Designing a minibinder for an Acinetobacter Sel1 repeat protein

A glutamate stands out at this binding site, its negative charge set among phenylalanine, isoleucine and leucine side chains on a helical surface. It belongs to the target, a Sel1 repeat family protein from an unclassified Acinetobacter.

Target sequence: MNFRLYFLPLVIVFFLSSCSSSSSEPLILSEQQEKNILNEYKGLLEKKKYEKAYKKLLTLENVNNISSYAKNELGNFYENGIYVDKNLDSALKYYAEAGNENYIPAIYNVGRVRLEQGYYTEAASIFKEIENRFLS

Starting binder: MSAELVLMYATLAGRVSDDPELRREAGRFVLELRLRGLSIEEILERARRRLAEIEARPDASDEDRARYRRFVEAVEAILRVLE

Computed backbone of the complex, before any changes:
Amino acid sequence: MNFRLYFLPLVIVFFLSSCSSSSSEPLILSEQQEKNILNEYKGLLEKKKYEKAYKKLLTLENVNNISSYAKNELGNFYENGIYVDKNLDSALKYYAEAGNENYIPAIYNVGRVRLEQGYYTEAASIFKEIENRFLS
Amino acid sequence: MSAELVLMYATLAGRVSDDPELRREAGRFVLELRLRGLSIEEILERARRRLAEIEARPDASDEDRARYRRFVEAVEAILRVLE
């Protein structure tokens, strides 16, 4: 009985130390690492390996400087039903999250989807805002 | 930056055109004139005036006329959203 109890506390402490160390490092990528990851993802799309592509995007949501791109791509998967069932609510959620990170392509995608849904005043406001950012 | 606006405009033109190059051409036309400060109405009038000139030319082919007509329709589709 004592043998199991001694190992249990030791395993918990080691596990917690590993988690803490792991969570502090994965947020920084070089430009070359970013390019390689994006090229790998695009290669999966070209080969129509959509399950692998989707799962890769899930791991990239938390990666600095790629998070907005990955969320926007996840939005595309849900909008078009690629590997996952088509779900416009999930698509708009992912686009909005990327747009809140100031990722202009995702803000555009919100506007486009709202336009397709017939919300013309809302879509026009979004497109005018995008235009103003580039023309001012 | 400006490539992003051309892409946005080209996608809006996709409601009336399946031709990717025509859509981008319409998008560049709108962007160029918006950057010069032209209003939506001025851009539309300019596109329609050029179409009328092309349609009036005896040396323009039927294909040229039809393509420019589709170009103007693409410009109109973009500007309708921004109006």

The binder is a helical protein of 83 residues, so any residue numbered above that is the target's. Each variant changes the parent sequence, meaning the best binder so far. All structures and outcomes here are computed rather than measured, and real binding may differ.

1. Arg34, on the binder's second helix, forms a salt bridge with the target's Glu131 and rests against Leu135. What does R34E do? Prediction: The modelled interaction gets weaker, and the binder cannot be placed reliably. The likely cause is that an attraction to Glu131 becomes a repulsion between two acids.

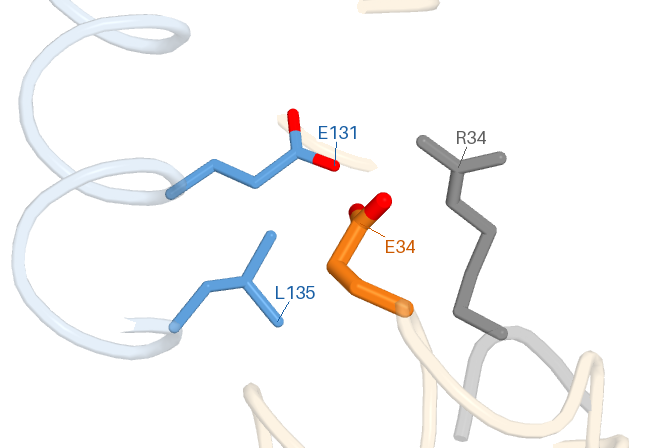
R34E near target Glu131 and Leu135, with the old side chain gray, the new one orange and target residues blue. Each close-up shows one of several predicted models, with close polar atoms joined by dashes; the text follows the consensus of the predictions, so the two can differ.

2. What if the same arginine, beside Glu131 and Leu135, becomes small and neutral with R34A? Prediction: This change is also expected to be harmful, again with an uncertain placement. Alanine brings no repulsion, which suggests that arginine's own charge and reach are useful.

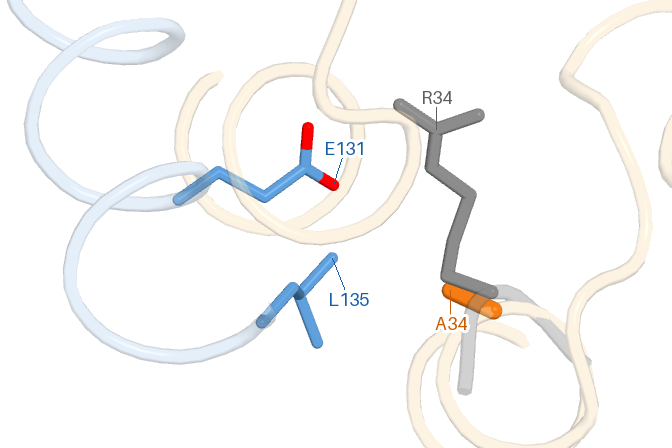
R34A laid onto the earlier design's pose, with target Glu131 and Leu135.

3. Binder Leu5, on the first helix, lies against Glu131, Phe134 and Leu135. How does L5F fare? Prediction: The variant is predicted to bind worse. No dependable arrangement emerges, though a rigid ring may fit poorly in the space leucine fills.

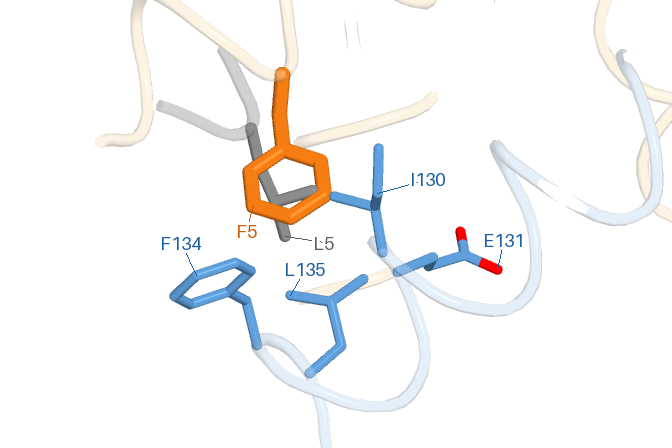
L5F with target Ile130, Glu131, Phe134 and Leu135.

4. The binder's last residue, Glu83, makes a backbone hydrogen bond to Lys128. What comes of shortening it with E83D? Prediction: The change looks harmless but offers no gain, so the parent sequence stays. A backbone contact could be indifferent to side-chain length, but the modelled complex is too uncertain to confirm that it survives.

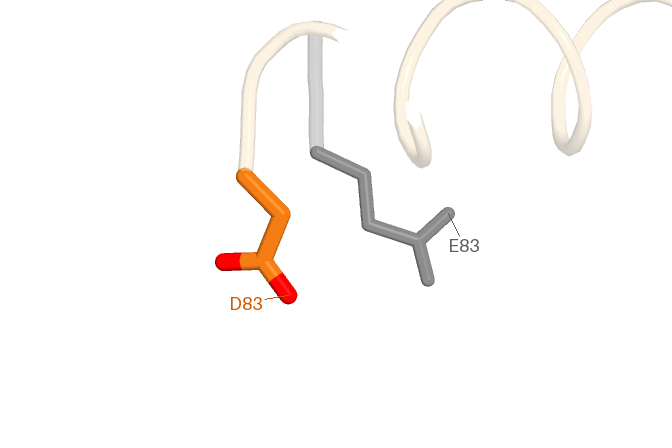
E83D, with no target residue close enough to be drawn.

5. Binder Arg15, on the first helix, grazes Leu115 and Tyr120, while Val81, on the fourth, touches Ala124. What do R15Y and V81E do together? Prediction: The pair weakens the modelled interaction and leaves the binder's position in doubt. A charge beside nonpolar Ala124 may be costly, but neither change is tested alone.

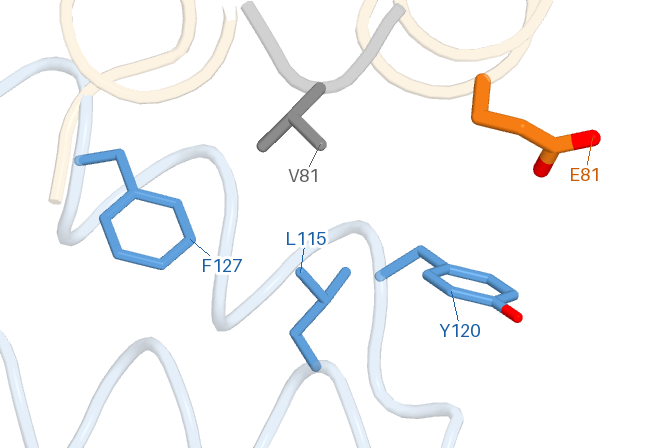
V81E laid onto the earlier design's pose, with target Leu115, Tyr120 and Phe127.

6. Leu12, on the binder's first helix, meets the ring of Phe127. What happens with its isomer, through L12I? Prediction: This variant is predicted to bind far better and becomes the parent sequence. Ile12 still meets Phe127, and binder Arg15 now settles against Leu115. Branching nearer the backbone may seat the helix better, though these small contact differences do not explain so large a gain.

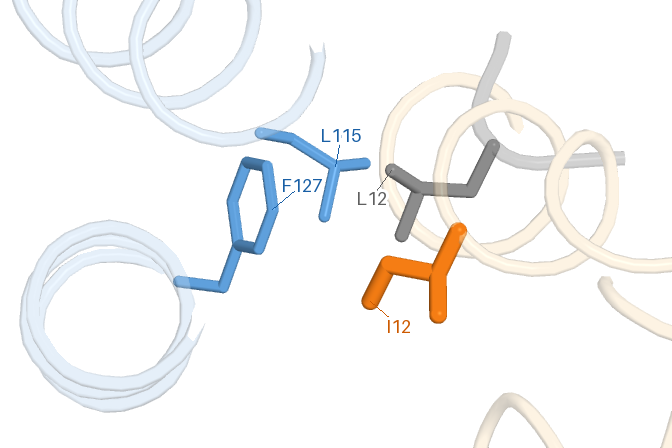
L12I with target Leu115 and Phe127.

7. Binder Glu4, early in the first helix, touches Phe134. What is the effect of E4M? Prediction: The modelled interaction gets much stronger, and the change is carried forward. Met4 keeps Phe134 and also reaches Pro105 and Tyr108. A flexible, nonpolar chain probably suits this cluster of rings better than a carboxylate, which prefers water.

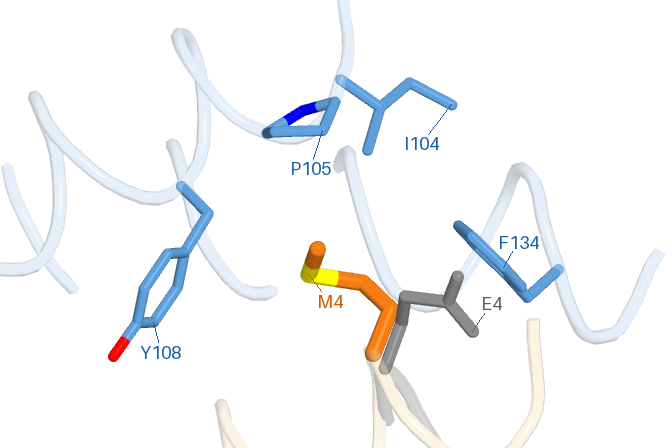
E4M with target Ile104, Pro105, Tyr108 and Phe134.

8. In the new parent sequence, Leu5 still contacts Glu131, Phe134 and Leu135. How does L5F behave here? Prediction: It is predicted to be harmful. Phe5 adds Ile130 to those contacts, but binder Met1 and Met4 lose Phe134, and Val81 loses a contact it had acquired with Phe127. The ring seems to make room at its neighbours' expense.

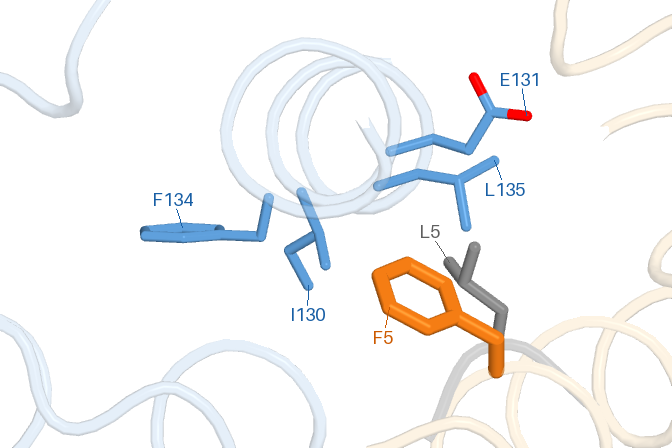
L5F in the updated binder, with target Ile130, Glu131, Phe134 and Leu135.

9. Leu82, on the binder's fourth helix, leans on Glu131. What follows from L82R? Prediction: Computed binding is far worse. Arg82 forms a salt bridge with Glu131 but also sits near positively charged Lys128. Binder Val81 loses Phe127, and Glu83 loses its hydrogen bond to Lys128. Repulsion and disturbed packing plausibly outweigh the new ion pair.

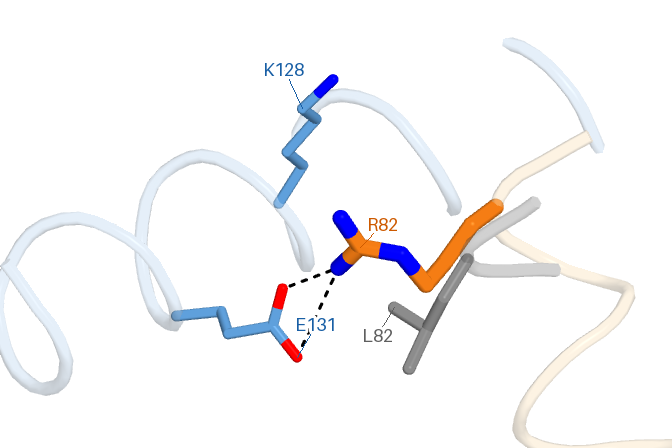
L82R with target Lys128 and Glu131, the old binder laid onto the new pose.

10. On the binder's first helix, Met4 touches Pro105, Tyr108 and Phe134, and Met8 touches Tyr108, Phe127 and Ile130. What about M4E with M8L? Prediction: The modelled interaction gets much weaker. Glu4 keeps only Phe134, Leu8 loses Tyr108 and Met1 loses Phe134, although binder Tyr9 gains packing against Glu131. Undoing the helpful E4M could account for the drop, so leucine's share is unknown.

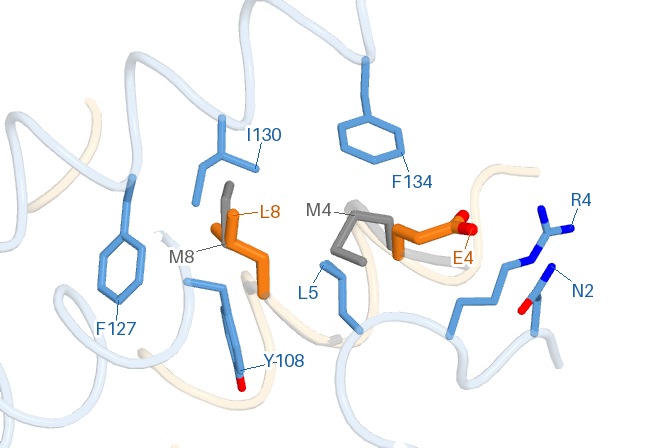
M4E and M8L, the old binder laid onto the new pose, with the target's Asn2, Arg4, Leu5, Tyr108, Phe127, Ile130 and Phe134.

11. Binder Arg15 now lies along Leu115 and Tyr120 and hydrogen bonds to the latter. How does R15H compare? Prediction: The variant is expected to bind worse. His15 retains Leu115 but loses Tyr120, probably because it is too short to span both.

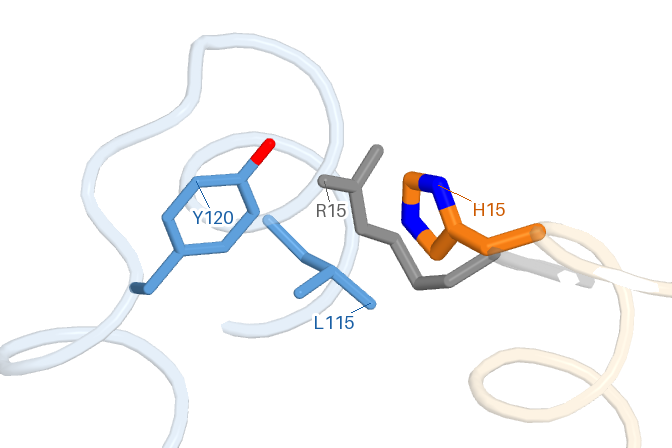
R15H with target Leu115 and Tyr120.

12. What if binder Leu5, next to Glu131, Phe134 and Leu135, turns polar with L5Q? Prediction: The change is predicted to be very harmful. Gln5 holds only Phe134, and binder Leu35 loses Leu135, while Met8 and Tyr9 gain packing against Glu131. An amide is likely a poor cover for this largely oily patch.

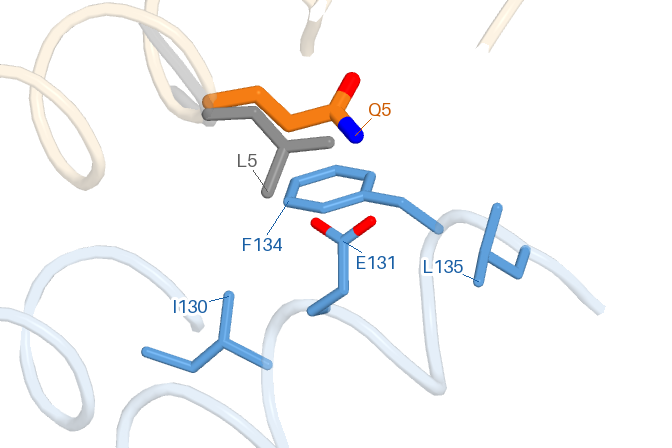
L5Q with target Ile130, Glu131, Phe134 and Leu135.

13. Binder Met8 sits among Tyr108, Phe127 and Ile130, and Val81 against Ala124 and Phe127. What do M8I and V81L bring? Prediction: Together they are predicted to be helpful, and both join the parent sequence. Ile8 keeps the same partners, while Leu81 keeps Ala124 and trades Phe127 for Tyr120. Binder Tyr9 gains packing with Glu131 and Arg34 with Leu135, as Leu82 leaves Glu131. The nonpolar surfaces may match better, but the credit cannot be divided.

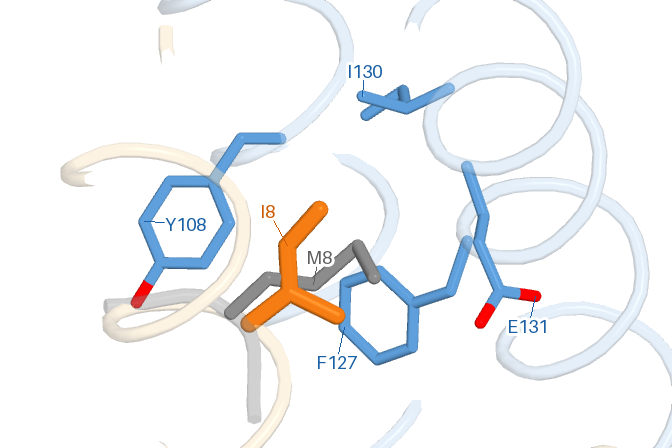
M8I with target Tyr108, Phe127, Ile130 and Glu131.

14. Binder Ile8 contacts Tyr108, Phe127 and Ile130, and Arg15 contacts Leu115 and Tyr120. Where do I8R and R15K lead? Prediction: Modelled binding is far weaker, with no trustworthy placement. Burying a charge at position 8 is a plausible cause, though the lysine may contribute.

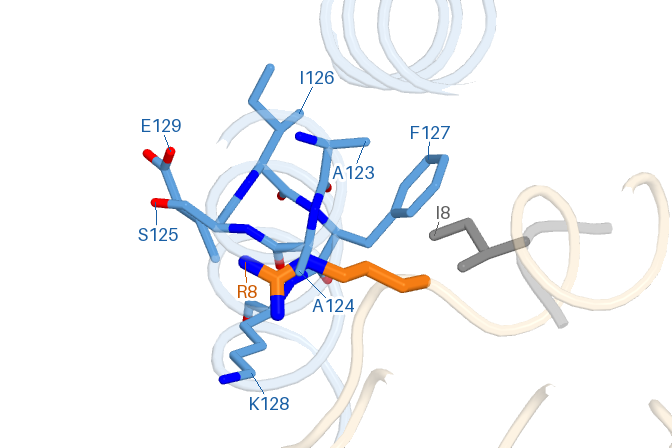
I8R laid onto the earlier design's pose, with target residues Ala123 through Glu129.

15. Leu7, on the binder's first helix, touches Tyr108, and neighbouring Ile8 touches Tyr108, Phe127 and Ile130. What results from L7F with I8A? Prediction: The variant is predicted to bind much worse, and its contacts are unresolved. Alanine may leave a hollow, or phenylalanine may crowd Tyr108.

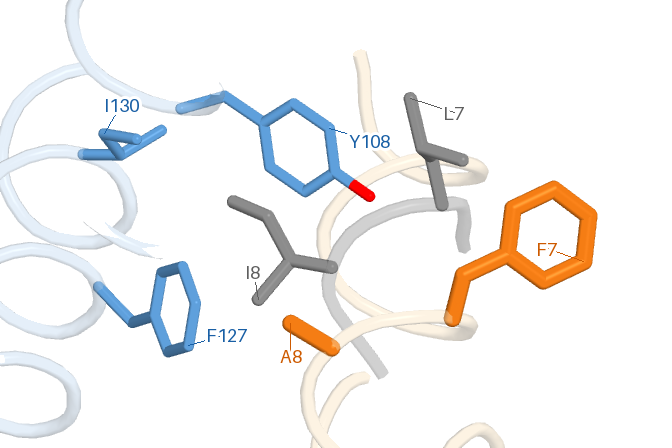
L7F and I8A with target Tyr108, Phe127 and Ile130.

16. How does L5H affect the binder, where Leu5 meets Glu131, Phe134 and Leu135? Prediction: The computed interaction weakens sharply, and no reliable complex is found. Histidine is both polar and ring-shaped, so it may combine the drawbacks of glutamine and phenylalanine here.

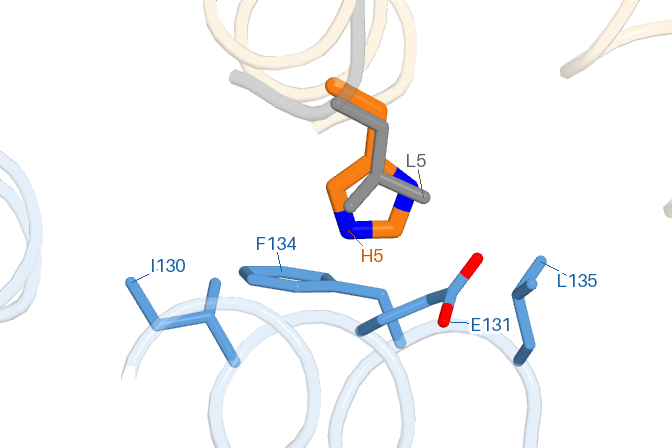
L5H laid onto the earlier design's pose, with target Ile130, Glu131, Phe134 and Leu135.

17. Binder Met4 now reaches Ile104, Pro105, Tyr108 and Phe134, while Arg15 covers Leu115 and Tyr120. What happens with M4F and R15F? Prediction: The pair is expected to be harmful. Phe4 exchanges Pro105 for Ile130, and Phe15 keeps both partners. Flexible chains may fit better than rings, but the contacts give no clear explanation.

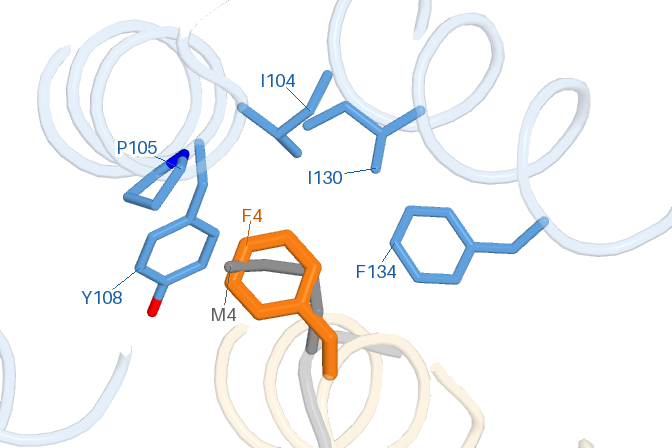
M4F with target Ile104, Pro105, Tyr108, Ile130 and Phe134.

18. What does M4W alone do where binder Met4 meets Ile104, Pro105, Tyr108 and Phe134? Prediction: This variant is predicted to bind far worse. Trp4 keeps only Tyr108 from that group and picks up Phe127, suggesting that it is too bulky for methionine's niche.

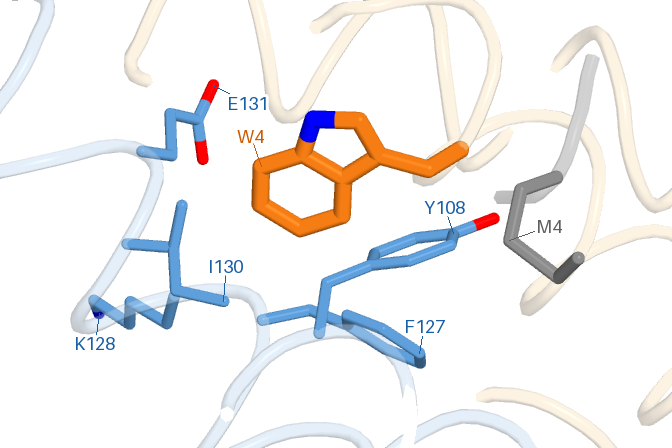
M4W, the old binder laid onto the new pose, with target Tyr108, Phe127, Lys128, Ile130 and Glu131.

19. Binder Met4 occupies that same niche, and Leu5 adjoins Glu131, Phe134 and Leu135. How do M4W and L5Y act together? Prediction: The modelled interaction is much weaker. Trp4 touches just Pro105 and Tyr108. Tyr5 hydrogen bonds to the backbone of Leu135 but loses Glu131, while binder Thr11 loses packing with Tyr108 and Arg34 with Leu135. Excess bulk is a likely cause, but M4W is already very harmful alone, so tyrosine's part is unclear.

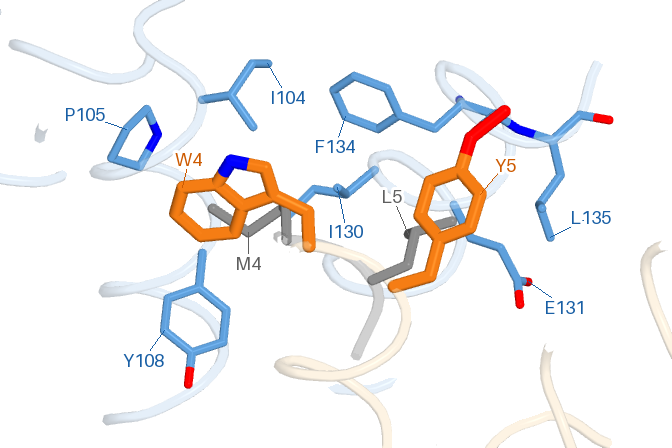
M4W and L5Y with target Ile104, Pro105, Tyr108, Ile130, Glu131, Phe134 and Leu135.

The best design overall is variant 13, which carries E4M, M8I, L12I and V81L. It is predicted to bind far better than the starting binder, with a confidently modelled interface.

Final binder: MSAMLVLIYATIAGRVSDDPELRREAGRFVLELRLRGLSIEEILERARRRLAEIEARPDASDEDRARYRRFVEAVEAILRLLE

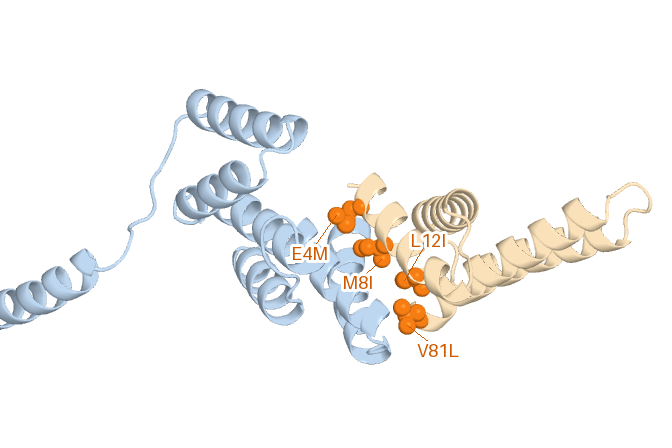
The final complex, with the target pale blue, the binder pale orange and side chains that differ from the start as orange spheres.

What does this target want from a binder? The predictions favor a first helix that lays medium-sized, nonpolar side chains against the target's Tyr108, Phe127 and Phe134. That means flexible methionine at position 4, leucine at 5 and isoleucine at 12, with isoleucine at 8 favored in combination with leucine at 81 on the fourth helix.

Around that core, they favor arginine at 34 to pair with Glu131 and arginine at 15 to span Leu115 and Tyr120. Binder Tyr9 and Thr11 supply hydrogen bonds to Glu131 and Tyr108, though neither is varied, and position 83 appears to accept either acid.

The predictions argue against glutamate or tryptophan at position 4, rings or polar groups at 5, removing Arg34, and arginine at 82 beside Lys128. A charged or tiny residue at 8 is also suspect, although that evidence comes from paired changes. On this surface, a new contact seems worth little if it disturbs the packing around it.